The starting design was a 65-residue, four-helix minibinder directed at a TusA family sulfurtransferase from Actinomycetota.

Target sequence: MDEKKCNCPFCDDETKENLSGICNPCSNELVAKYDKVLDCTGLCCPAPVFEIRKKIDEMKAGEVLLMMADDPASEEDIKAWAERTGNKLLSVNKDKDIFSFLIKKS

Starting binder sequence: SRFRSITAAMLRRVILDPESERDFRDFRRYLEDEFGPGVVERMFRRLGDSREAMFRELVRLLGLQ

Nothing was measured in the laboratory: every structure was predicted, and each effect was judged by computation from the modelled interface.

The binder sat over a hydrophobic patch centred on the target's F50, which it surrounded with its own F3, F35, M43, L58, L61 and L62. The binder's M43, L47 and L61 lay against P46 in a neighbouring target loop. Around the rim, salt bridges joined binder E34 to target R53, binder R42 to target E76 and D77, and binder R46 to target D71. Each mutant carried one or more swaps in the binder and was compared with the template, the best design up to that point.

## Mutant 1: F35N, R42K, L61Q

The F35N, R42K, L61Q variant was predicted to form a far weaker complex than the template. Binder F35 had rested against the target's V49, F50, R53 and W81, and binder L61 against its P46, A47 and F50. The mutant could not be placed reliably, but polar amides would plausibly cover this greasy surface poorly. R42K kept the charge that paired with target E76 and D77.

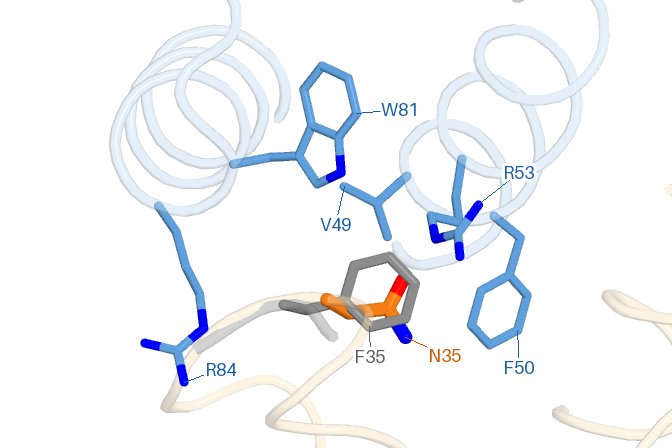
F35N near target V49, F50, R53, W81 and R84, with the variant laid onto the earlier pose (old side chain gray, new orange, target residues blue). These views use one predicted model apiece and draw its polar contacts as dashes; a bond that most other predictions lack is treated as absent in the text.

## Mutant 2: E19D

The binder bearing E19D was expected to engage the target much less tightly than the template did. E19 lay in a binder loop without lasting target contact, and the mutant had no dependable docked position. The contacts did not explain so large a loss from a slightly shorter acid.

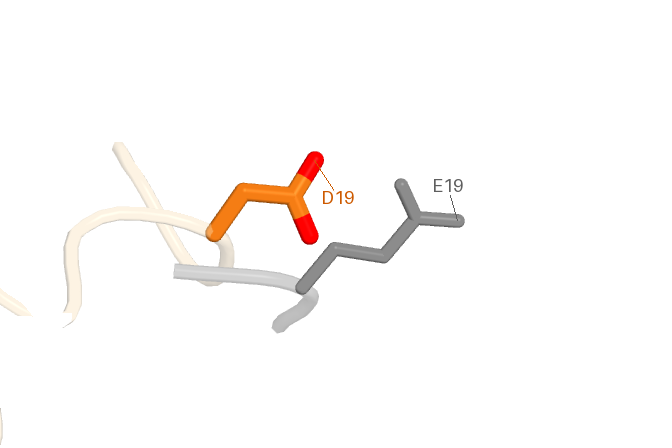
E19D, with no target residue near enough to be drawn.

## Mutant 3: E34Q, L62D

With E34Q and L62D, predicted engagement faded sharply. The first swap removed the charge that paired with target R53, and the second put a carboxylate where leucine had touched target F50. No trustworthy arrangement emerged, and either the lost ion pair or an acid beside the aromatic ring could have been responsible.

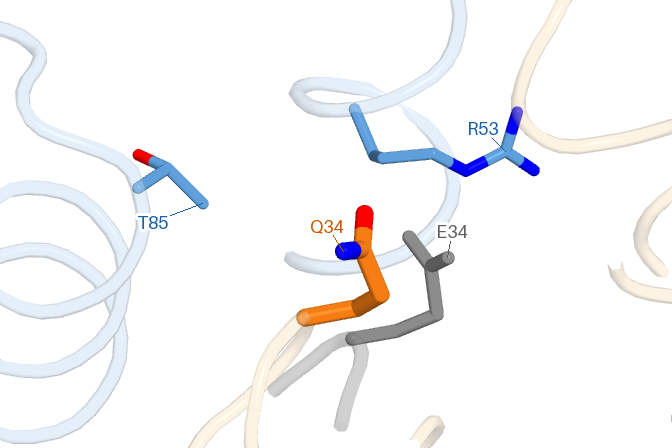
E34Q beside target R53 and T85.

## Mutant 4: R4Y, E34N, L61F

Once R4Y, E34N and L61F were introduced, the binder was predicted to hold the target more loosely. Binder R4 had only grazed target K54. Asparagine could not reproduce the salt bridge to target R53, and phenylalanine may have crowded the target's P46, A47 and F50, although the docking was too uncertain to show this.

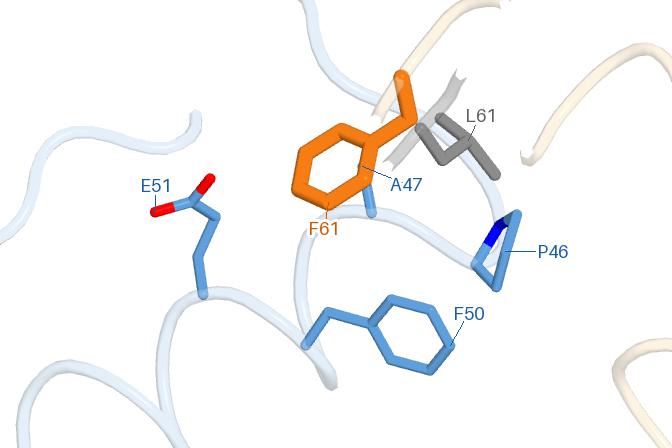
L61F beside target P46, A47, F50 and E51.

## Mutant 5: E34D, L47Y

The complex with the E34D, L47Y variant was computed to be weaker than the template's. Aspartate kept the negative charge but offered less reach toward target R53, while tyrosine put a larger ring where leucine had met target P46. With the binding mode unresolved, both remained possible causes.

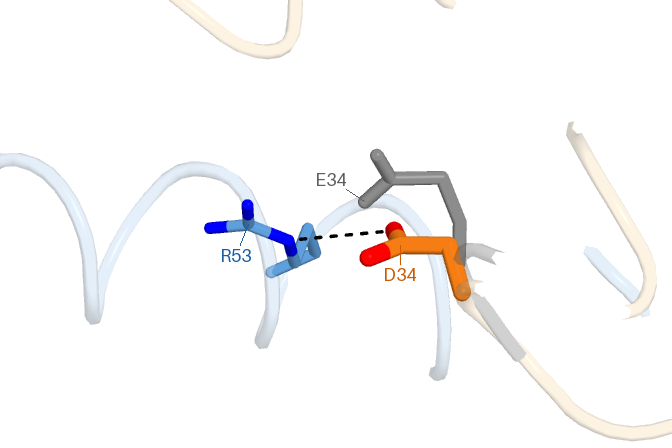
E34D beside target R53.

## Mutant 6: F3Y, D33W, M43F

The binder bearing F3Y, D33W and M43F was predicted to engage the target far less tightly. Binder F3 had leaned on target F50, R53 and K54, binder M43 had touched target P46 and F50, and binder D33 had made a backbone hydrogen bond with target R84. Every swap added bulk, but the mutant found no convincing fit, and the loss could not be assigned to any one of them.

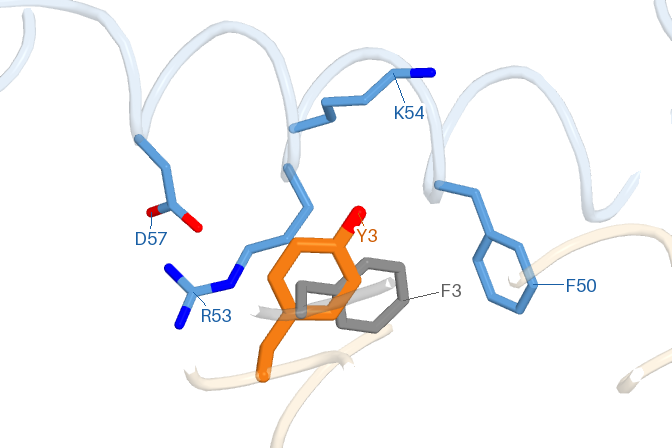
F3Y beside target F50, R53, K54 and D57.

## Mutant 7: I6R, F35L, M43F

With I6R, F35L and M43F, predicted engagement intensified, and this mutant became the template. Binder L35 retained target V49 and F50 but gave up R53 and W81, while binder F43 touched only target P46. Binder R6, like the isoleucine before it, made no regular contact.

Backbone hydrogen bonds appeared between binder R2 and F3 and target D57, and between binder E34 and target W81. Meanwhile, binder R42 lost its salt bridge to target E76, and binder R46 lost its bridge to target D71 and its packing against C45. A smaller residue at 35 and a larger one at 43 may have let the binder reseat. Since M43F had also been in mutant 6, it was no guarantee of improvement.

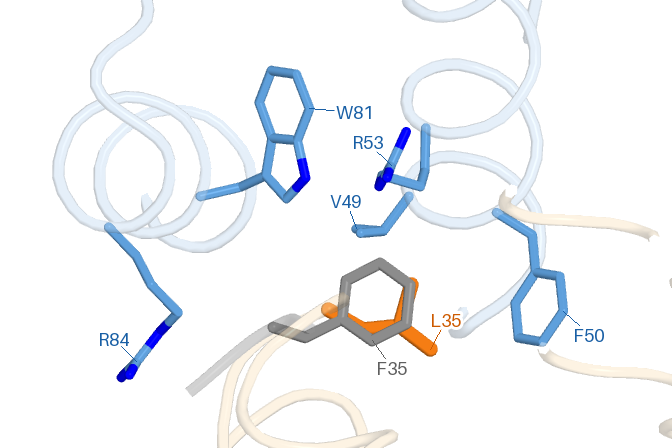
F35L beside target V49, F50, R53, W81 and R84.

## Mutant 8: F3M, E32K, V39A

Once F3M, E32K and V39A were made, modelled binding became much looser. They removed the ring lying against target F50, R53 and K54, placed a positive charge near target R84, and trimmed the valine touching target P46, V49 and D77. The new contacts were uncertain, but thinner packing and charge repulsion were both plausible.

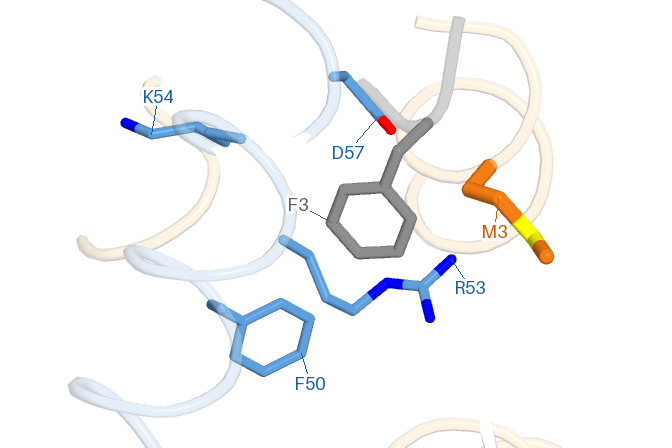
F3M beside target F50, R53, K54 and D57.

## Mutant 9: M10L, F43M

The M10L, F43M variant was predicted to form a far weaker complex than the template. Binder position 10 stayed clear of the target, and methionine at 43 still touched target P46, so the contacts did not account for the drop. An aromatic ring may have suited that proline better in this template, but M10L could equally have disturbed the binder itself.

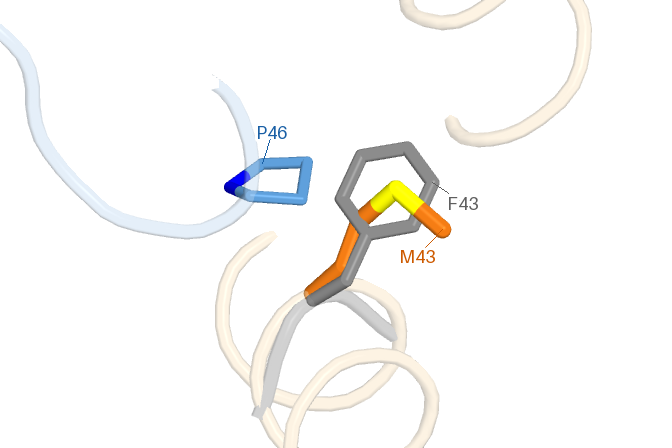
F43M beside target P46.

## Mutant 10: F3T, V39L

The binder bearing F3T and V39L was expected to engage the target much less tightly. Threonine offered little of the surface that phenylalanine had laid against target F50, R53 and K54, and leucine may have overfilled the space by target P46, V49 and D77. The prediction did not settle on a complex that could distinguish these explanations.

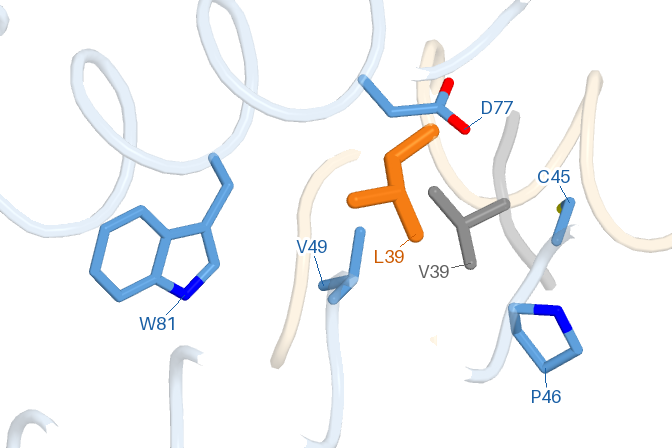
V39L beside target C45, P46, V49, D77 and W81.

## Mutant 11: E32H, P37S, L58I

With E32H, P37S and L58I, predicted engagement faded. Binder H32 brushed target R84 as the glutamate had, and binder I58 still met target F50. Binder S37 only skimmed target R84, where proline had made fuller contact, while binder L35 gained contact with target R53. These small shifts gave no clear cause, though losing proline's rigidity at the start of helix 3 may have mattered.

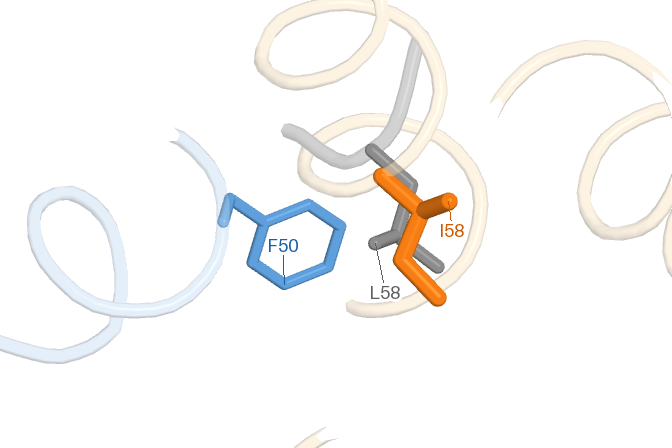
L58I beside target F50.

## Mutant 12: F3R, R42V, L61F

Once F3R, R42V and L61F were introduced, the binder was predicted to bind far more loosely. A positive charge replaced the ring beside target R53 and K54, valine could not form the salt bridge to target D77, and a bulkier side chain faced target P46, A47 and F50. Any of these might have contributed, and the mutant's position on the target was left undetermined.

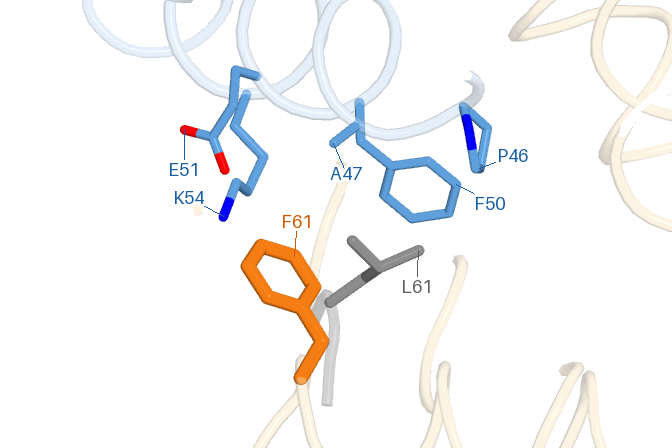
L61F near target P46, A47, F50, E51 and K54, with the variant laid onto the earlier pose.

## Mutant 13: L35W, R46Q

The complex with the L35W, R46Q variant was computed to be much weaker, and its geometry was unreliable. Tryptophan may have been too large for the site at target V49 and F50, which had accepted phenylalanine and leucine. The shorter glutamine might also have missed the backbone of target C45, to which binder R46 had been hydrogen bonded.

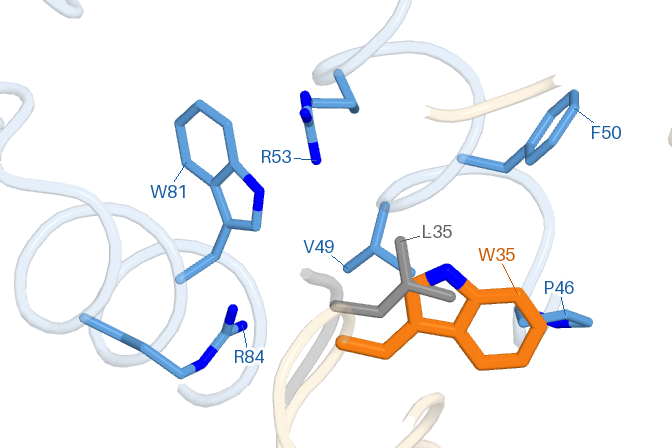
L35W beside target P46, V49, F50, R53, W81 and R84.

## Mutant 14: S1N

The binder bearing S1N was predicted to engage the target about as tightly as the template did. Serine had scarcely reached target D57, whereas asparagine rested against it and hydrogen bonded to the backbone of target K54. Elsewhere, binder R46 lost its bond to target C45. The changes may have cancelled out, and the swap was not kept.

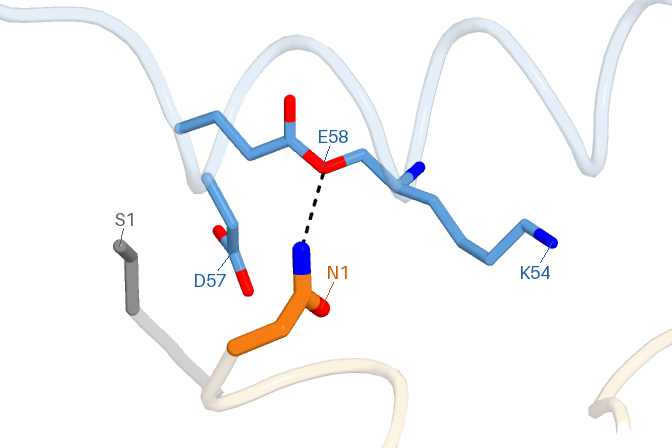
S1N near target K54, D57 and E58, with the old binder laid onto the new pose.

## Mutant 15: S5D

With S5D, predicted engagement intensified, and the swap entered the template. Neither residue made sustained target contact, and binder P37 lost its contact with target R84, so the contacts did not explain the gain. Aspartate near the start of a helix can stabilise it, which offered one possible indirect cause.

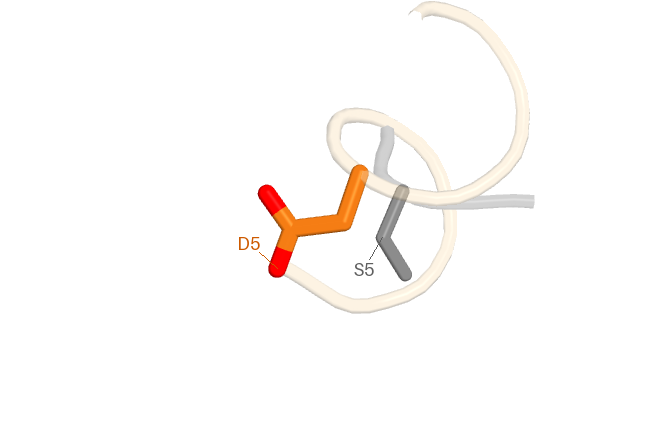
S5D, with no target residue near enough to be drawn.

## Mutant 16: A8E, L16A

Once A8E and L16A were made, the binder was predicted to bind more tightly, and both were carried forward. The two positions lay in helix 1, off the interface, although binder P37 regained its contact with target R84. A more polar, less greasy helix may have favoured the binder's fold, but neither swap was tested alone.

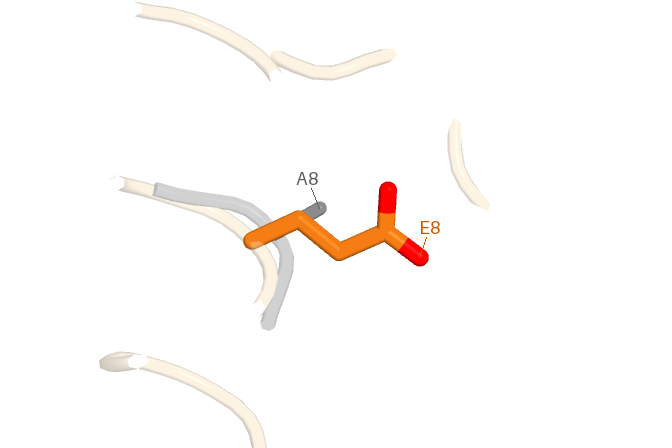
A8E, with no target residue near enough to be drawn.

## Mutant 17: S1V, L35A, R42N

The S1V, L35A, R42N variant was predicted to form a far weaker complex than the template. The swaps removed the hydroxyl of a serine now hydrogen bonded to target D57, most of the side chain covering target V49 and F50, and the charge paired with target D77. No credible docking resulted, and the losses may have compounded one another.

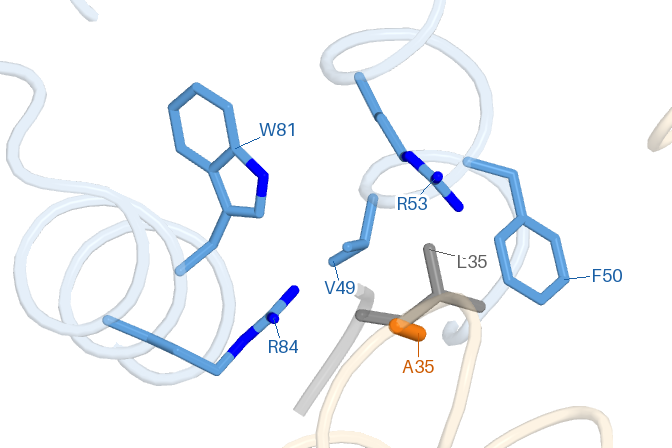
L35A beside target V49, F50, R53, W81 and R84.

## Mutant 18: D17N, D23E, V59A

The binder bearing D17N, D23E and V59A was expected to engage the target more tightly, and it replaced the template. These positions, in a loop, helix 2 and helix 4 respectively, had no persistent target contact before or after. Binder P37 let go of target R84, and binder V39 of target V49, so the contacts left the gain unexplained. Glutamate and alanine favour helices more than the residues they replaced, which may have helped.

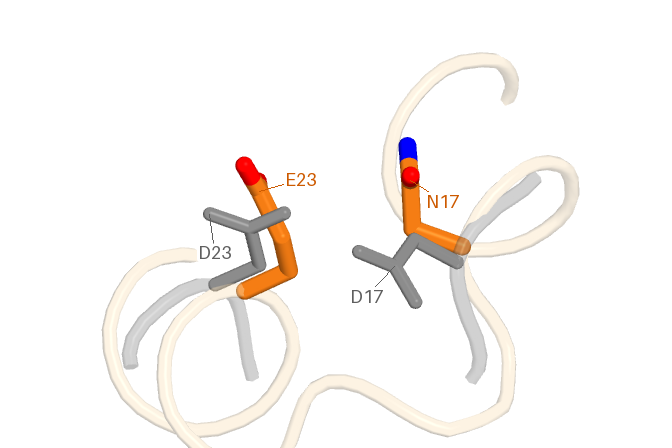
D17N and D23E, with no target residue near enough to be drawn.

## The final design and the target's preferences

Mutant 18 was the best design overall, with a confidently modelled interface and far stronger predicted binding than the start. It carried S5D, I6R, A8E, L16A, D17N, D23E, F35L, M43F and V59A.

Final binder sequence: SRFRDRTEAMLRRVIANPESEREFRDFRRYLEDELGPGVVERFFRRLGDSREAMFRELARLLGLQ

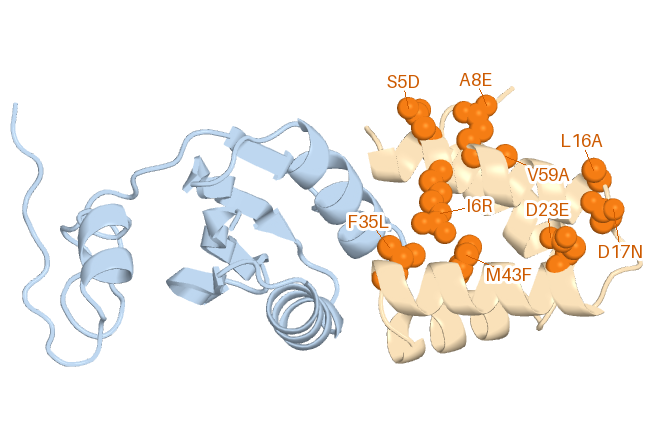
The final complex, with the target pale blue, the binder pale orange and side chains that differ from the start shown as orange spheres.

The predictions favoured a snug hydrophobic cover for the target's P46, A47, V49 and F50. In the binder, this meant phenylalanine at 3 and a medium-sized aliphatic residue at 35, valine and phenylalanine at 39 and 43 against target P46, and leucines at 61 and 62, with T7 also touching target F50. At the rim they favoured glutamate at 34 for target R53, arginine at 42 for target D77, and arginine at 46 for the backbone of target C45. Hydrogen bonds from the binder's N-terminus to target D57, and from the end of helix 2 to target W81 and R84, completed the interface.

The predictions argued against replacing F3, making positions 35, 61 or 62 polar, using alanine or tryptophan at 35 or phenylalanine at 61, and shortening or neutralising the salt-bridging residues. Because those swaps came in groups, each individual preference remained an inference. Positions away from the interface also mattered: S5D alone strengthened predicted binding, whereas E19D alone sharply weakened it in the starting design. The modelled target thus favoured a binder that kept its hydrophobic centre and charged rim, with further gains sought cautiously among the surrounding residues.